Student: What are we starting from, and how does it sit?

The target is a DUF2299 domain-containing protein from the TACK group: MNASRMRDNVERWLIHEGLKFEDIKNPENTFQILVKHAGPAGVPVEIFEPKAQQGVLVIGSKVNMKNNQIARYLGFSEDEKAKFEKKVADYCYTIQAINKNTTEDGKRKIGVYVVLDKEGNINQQELFDAMDRVSEMHEKTARFLMKTF

The starting binder is a nanobody, numbered sequentially rather than by an antibody scheme: DVQLVESGGGLVQAGGSLRLSCAASGFTFSNYIMYWGRQAPGKGREWVSGIDGSGSVTAYASSVKGRFTISRDNAKNTLYLQMNNLKPEDTALYYCVKEKGDSDSFLSSSEPSNYWGQGTQVTVSS

Structure prediction before any mutation:
Amino acid sequence: MNASRMRDNVERWLIHEGLKFEDIKNPENTFQILVKHAGPAGVPVEIFEPKAQQGVLVIGSKVNMKNNQIARYLGFSEDEKAKFEKKVADYCYTIQAINKNTTEDGKRKIGVYVVLDKEGNINQQELFDAMDRVSEMHEKTARFLMKTF
Amino acid sequence: DVQLVESGGGLVQAGGSLRLSCAASGFTFSNYIMYWGRQAPGKGREWVSGIDGSGSVTAYASSVKGRFTISRDNAKNTLYLQMNNLKPEDTALYYCVKEKGDSDSFLSSSEPSNYWGQGTQVTVSS
Repeated sequence: MNASRMRDNVERWLIHEGLKFEDIKNPENTFQILVKHAGPAGVPVEIFEPKAQQGVLVIGSKVNMKNNQIARYLGFSEDEKAKFEKKVADYCYTIQAINKNTTEDGKRKIGVYVVLDKEGNINQQELFDAMDRVSEMHEKTARFLMKTF
Repeated sequence: DVQLVESGGGLVQAGGSLRLSCAASGFTFSNYIMYWGRQAPGKGREWVSGIDGSGSVTAYASSVKGRFTISRDNAKNTLYLQMNNLKPEDTALYYCVKEKGDSDSFLSSSEPSNYWGQGTQVTVSS
């Protein structure tokens, strides 16, 4: 198992690129790193290895819903919530993003992710290509939410 | 165990006011969206109002907007509904509702459903 080595490699690559980051404690992951301002748009990007699938690196970003979008979400019926979640999932599929949504601190967030499944043999170029792709997916998803609400 | 205990219901004349409270326990209150729902006799459950975890974003059913105010005190784990200018059509059993949670695990499923309290009766006489 190379969880410690993968985390150390990611750290080295982030430092080499001059990116600031912090460790996030999450017991479901062997490690989790947050880069608060990635790419030209300065979007938050998280990088983690799930304990359930060691050797897999997940790179993603959570798109915050704006307050007016949250206000409308609060009034959705359960059917309307399900339809919204499906519409988001379908959109994420069209941009080749893995979709996982959460509510954090009472605010609904739309997560977009890529997975690098190379049994821990991930290089610096692959990480930054994934981070760039996630940054683009974040912005596309934010624009999609603006159109949907 | 999640518990939601509503109180503050009662009999009031039309035009009157009531303040409902919901004492929450068994979960981290500030992490969850909370709702008030109601059920009038012989009718289905109706969404009344919702509030985000911070208390800063609220929403209301059109039938109560401008008359009802949802709020929360996260330090006291309590949800409130201030009901003003009550009408006979507001007569219902009022429920505190905790929105379902999501898994922290990337690979795991969300909780299956919202949790509803047992309710407090509001009766508005004409």

Tutor: All structures and binding effects here are computed, with no binder made or tested. The binder's Ile33, Tyr35, Trp47 and Ala59 surround the target's helical Leu74. In CDR2, Asp52 pairs with target Lys107, while CDR3 lays Phe106 against the target's strands.

Student: What do the substitutions D102L and S110D do in the first round?

Tutor: They are predicted to stabilize the complex. In CDR3, Leu102 trades aspartate's salt bridge to target Arg108 and hydrogen bond to Thr103 for packing against Asn101, Thr102 and Arg108. Position 110, previously unengaged, gains a salt bridge to target Lys100. Either could be responsible, and both carry forward.

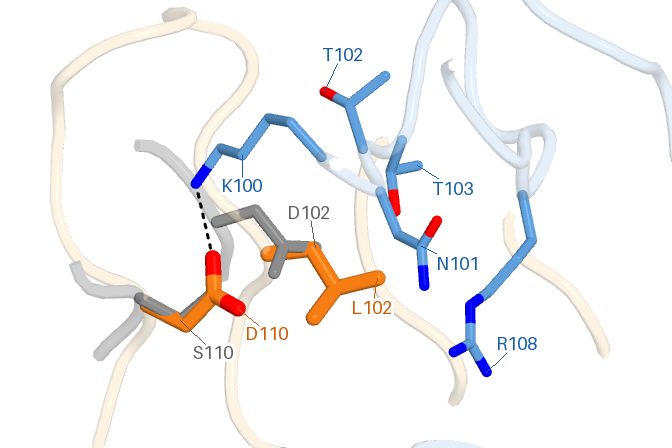
D102L and S110D beside target Lys100, Thr102 and Arg108, with old side chains gray, new ones orange and target residues blue. Dashes in these pictures mark polar contacts in a single prediction; a bond that most other predictions lack is treated as absent in the text.

Student: What about G101D with F106W, both in CDR3?

Tutor: That scores below the best design so far. Position 101 makes no lasting contact either way. Trp106 keeps most of phenylalanine's hydrophobic neighbors and reaches target Pro50 and Val115, but leaves Lys100. The larger ring may fit less well, or the loop may miss glycine's flexibility.

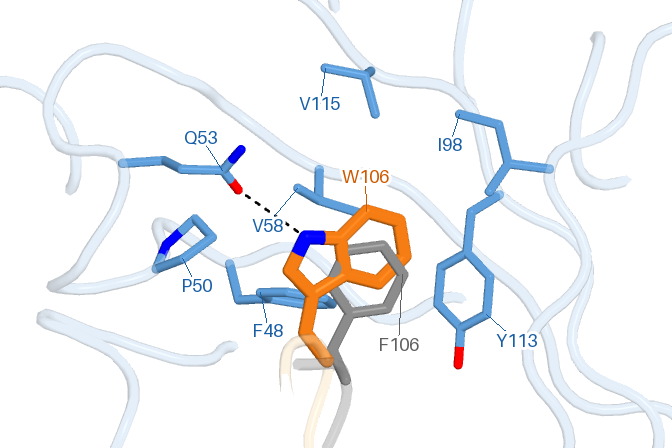
F106W among target Phe48, Pro50, Val58 and Tyr113.

Student: And G101D with G55D, in CDR2?

Tutor: Predicted binding is much weaker. Neither position engages the target before or after, though the binder's Ser105 loses a hydrogen bond to target Glu28. Direct contacts explain little; perhaps these loops need backbone angles that glycine adopts more easily.

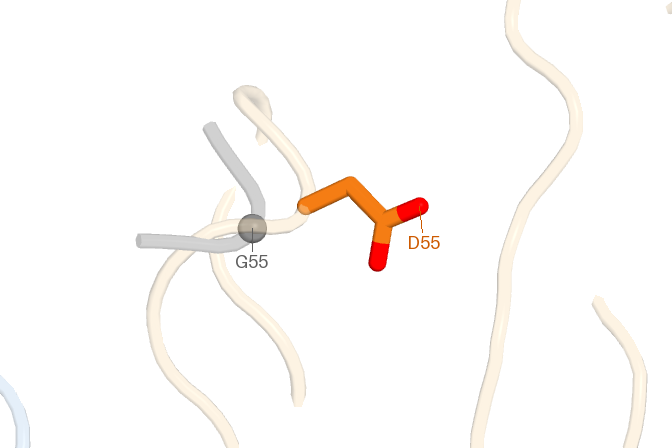
G55D, with no target residue close enough to draw.

Student: Suppose G55D accompanies F106W.

Tutor: The pair is computed to be unfavorable. Asp55 again finds no partner, while Trp106 retains all of phenylalanine's neighbors and adds target Pro50 and Val115. Broader contact does not guarantee improvement, though neither substitution is isolated.

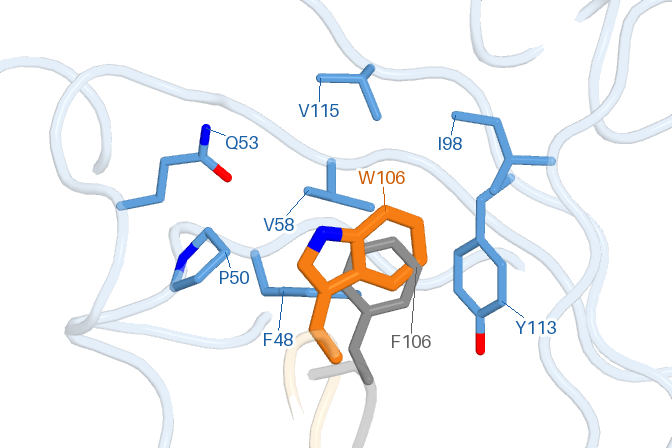
F106W with target Phe48, Ile98, Tyr113 and Val115.

Student: How do S103H and N114Y fare in CDR3?

Tutor: They are predicted to be strongly deleterious. Position 103 stays peripheral, but Tyr114 forfeits asparagine's hydrogen bond to target Glu78 and only grazes Tyr73 and Lys81. The binder's Glu99 also loses its salt bridge to Lys81, and Ile33 and Trp47 lose helix contacts, suggesting that added bulk unsettles this side.

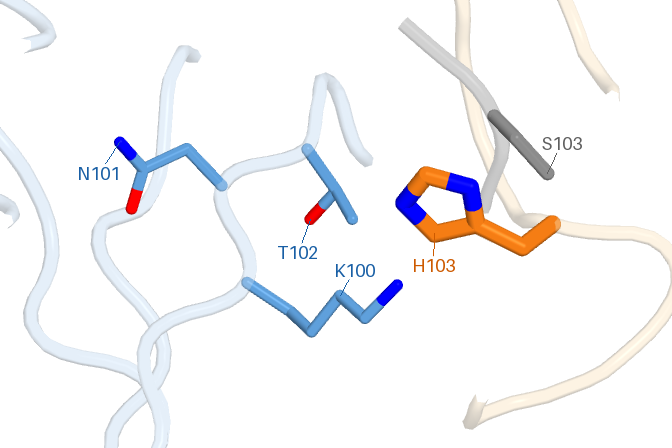
S103H near target Lys100, Asn101 and Thr102.

Student: What of N31F, in CDR1, with S103D?

Tutor: Predicted binding is weaker. Asp103, like serine, merely brushes the target. Phe31 replaces faint contacts with a backbone hydrogen bond to target Thr103, which makes no use of its ring. The contacts do not explain the decline.

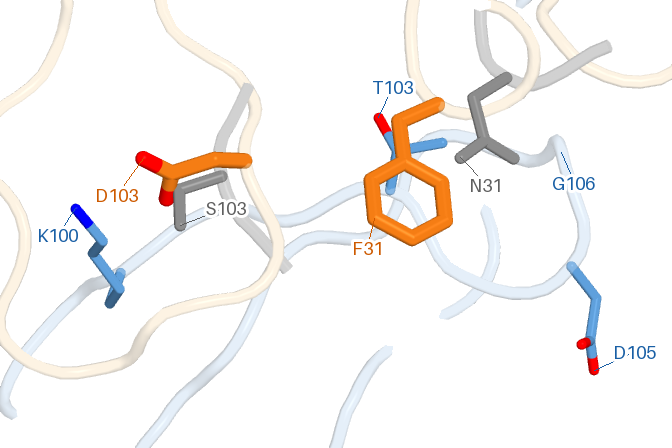
S103D and N31F near target Lys100, Thr103, Asp105 and Gly106.

Student: What happens with Y35L and L107F?

Tutor: This round scores above the best design so far, so both stay. At CDR3 position 107, leucine hardly reached the target, whereas phenylalanine rests against Pro50 and Gln53. That may outweigh the losses at position 35, where leucine gives up tyrosine's packing with target Leu74 and hydrogen bond to Lys81.

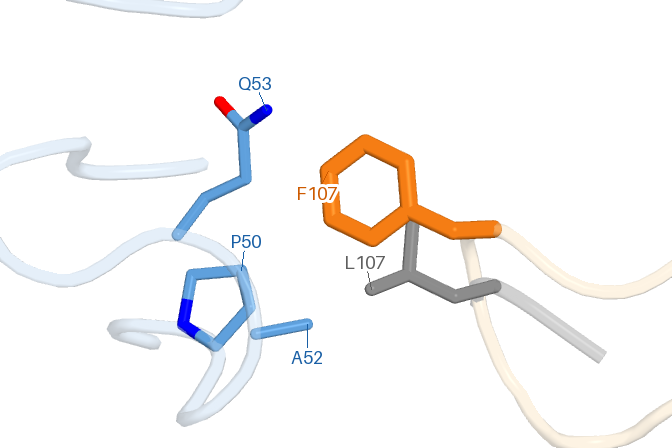
L107F beside target Pro50, Ala52 and Gln53.

Student: And the reversions L35Y and L102D?

Tutor: Together they are predicted to destabilize the complex. Both residues recover their original contacts, including Asp102's salt bridge to target Arg108. However, packing against Asn101 and Arg108 goes, as do hydrogen bonds from the binder's Ser56 and Ser105. Those losses may matter more than the restored bonds.

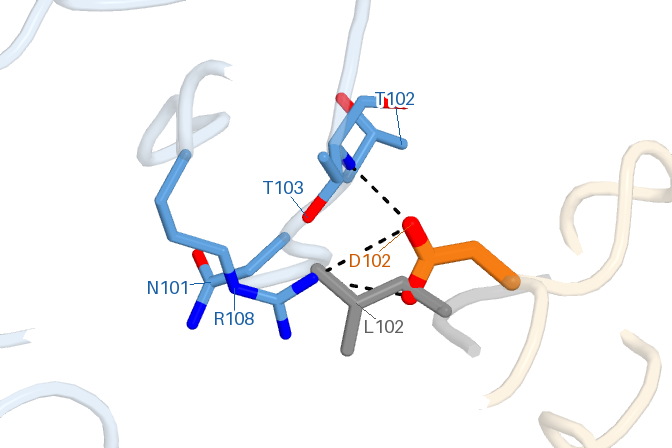
L102D beside target Asn101, Thr102, Thr103 and Arg108.

Student: How about S30R in CDR1 with G50L, at the base of CDR2?

Tutor: That is computed to be highly unfavorable, and the binder cannot be placed reliably, so the new contacts are unknown. Ser30 lay at the fringe by target Gly106, and Gly50 skimmed Leu74. Leucine might crowd that central spot, but this is conjecture.

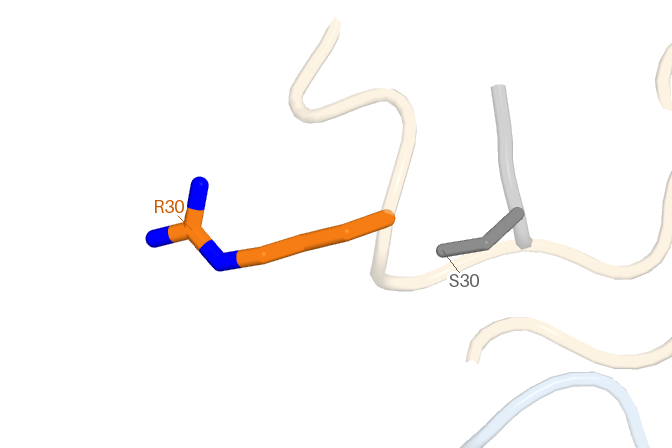
S30R, with no target residue drawn nearby.

Student: What comes of S56E with L102Y?

Tutor: They are predicted to be beneficial, and both carry forward. In CDR2, Glu56 turns serine's hydrogen bond with target Lys107 into a salt bridge, and also hydrogen-bonds to Asn67. Tyr102 keeps leucine's packing and adds hydrogen bonds to target Glu85 and Arg108. A ring with a polar tip seems suited to this charged surface, though the credit cannot be divided.

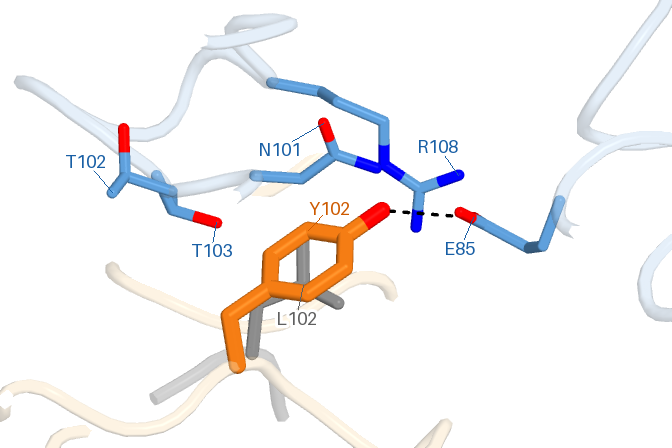
L102Y with target Glu85, Asn101, Thr102 and Arg108.

Student: Then S30R with Y102D?

Tutor: Predicted binding is weaker than for the best design so far. Arg30, like serine, only grazes target Gly106. Asp102 forms a salt bridge with target Arg108 but loses the Glu85 hydrogen bond and the Arg108 packing, so charge pairing may not replace tyrosine's reach.

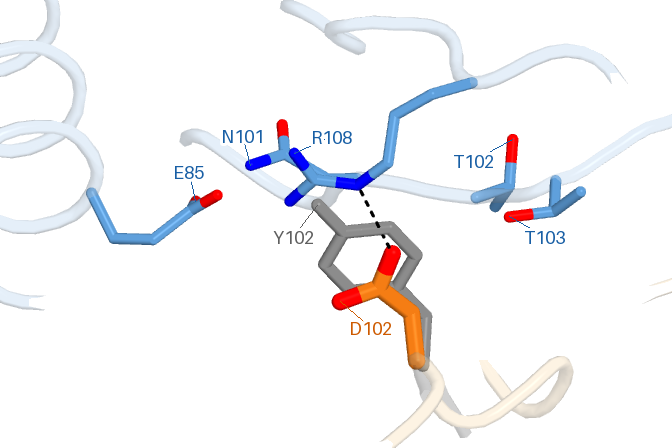
Y102D near target Glu85, Thr102 and Arg108.

Student: What about I51R in CDR2 and S105N in CDR3?

Tutor: The pair is predicted to be neutral, and is not kept. Position 51 remains marginal to target Leu74. Asn105 exchanges serine's packing with target Glu28 and backbone bond to Lys100 for a hydrogen bond to Glu28, plausibly an even trade.

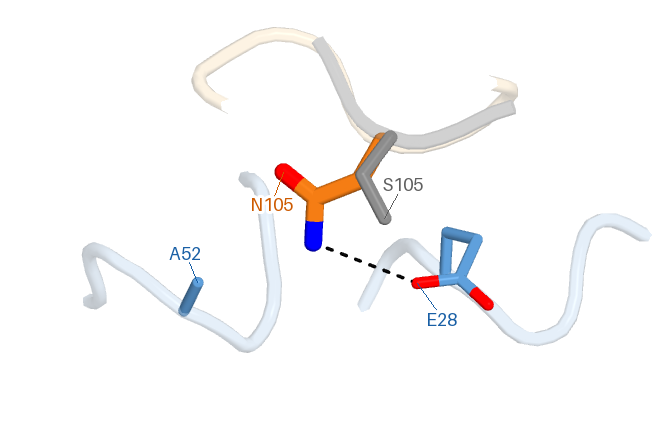
S105N beside target Glu28 and Ala52.

Student: And S30R with Y102N?

Tutor: That scores below the best design so far. Arg30 remains peripheral. Asn102 still lies against target Asn101 and Thr102, bonding to the latter's backbone, but loses Glu85 and Arg108. A shorter side chain again looks costly, although S30R could contribute.

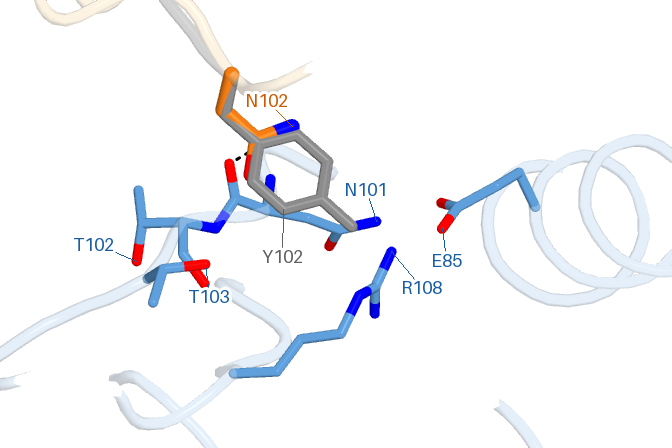
Y102N near target Glu85, Asn101, Thr102 and Arg108.

Student: What do D52V and G53K do in CDR2?

Tutor: They are predicted to destabilize the complex severely. Val52 cannot keep aspartate's salt bridge to target Lys107, and the binder's residues 53 and 54 both lose backbone hydrogen bonds to target Gly106. The new side chains lean against that loop, which apparently does not replace the polar pairing.

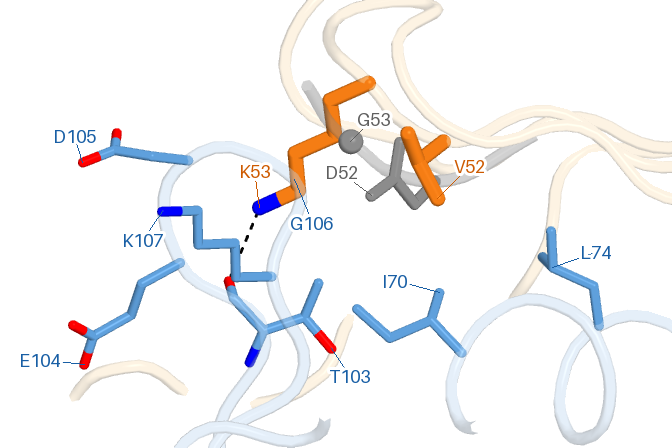
D52V and G53K beside target Asp105, Gly106 and Lys107.

Student: How does L35V with S103Y turn out?

Tutor: It is computed to be unfavorable. The smaller Val35 loses leucine's light contact with target Leu74 and Lys81. Tyr103 shifts a backbone hydrogen bond from target Lys100 to Thr102, and the binder's Asp110 loses its salt bridge to Lys100. Either side of the interface may be loosening.

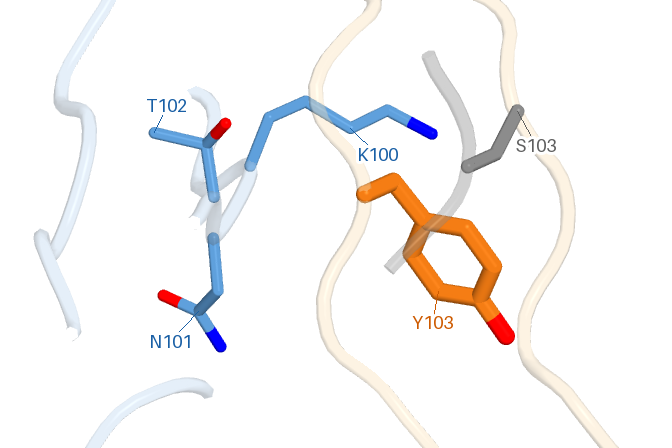
S103Y near target Lys100, Asn101 and Thr102.

Student: Which design is best overall?

Tutor: The one from the S56E and L102Y round. It carries Y35L, S56E, D102Y, L107F and S110D, scores far above the start, and has a confidently predicted interface.

Its sequence is: DVQLVESGGGLVQAGGSLRLSCAASGFTFSNYIMLWGRQAPGKGREWVSGIDGSGEVTAYASSVKGRFTISRDNAKNTLYLQMNNLKPEDTALYYCVKEKGYSDSFFSSDEPSNYWGQGTQVTVSS

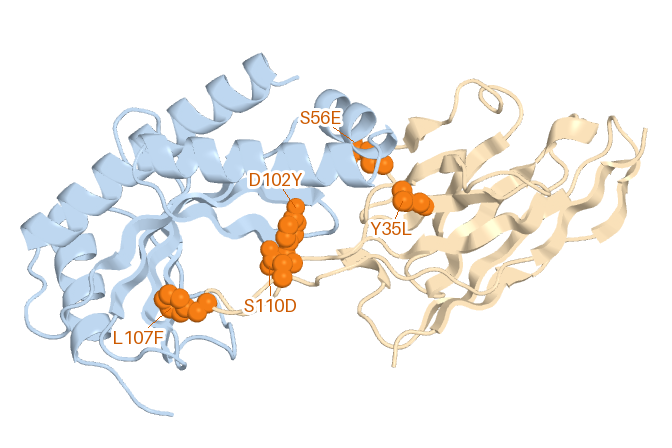
The final complex, with the target pale blue, the binder pale orange and side chains that differ from the start as orange spheres.

Student: So what does this target want from a binder?

Tutor: The predictions favor hydrophobic cover for the helix around target Leu74, supplied by the binder's Ile33, Trp47, Val57 and Ala59. They favor aromatic residues in CDR3: Phe106 against target Phe48, Val58 and Tyr113, Phe107 against Pro50, and Tyr102 spanning Glu85 and Arg108. Acidic side chains suit the target's lysines, with Asp52 and Glu56 at Lys107, Glu99 at Lys81, and Asp110 at Lys100. Hydrogen bonds from the CDR2 backbone to target Gly106, and from Asn114 to Glu78, complete the fit.

Because substitutions come in pairs, individual blame is uncertain. Still, the predictions disfavor replacing the binder's glycines at 50, 53, 55 and 101, removing the charge at 52, putting short polar residues at 102, enlarging 103, 106 or 114, and adding charges that have no partner.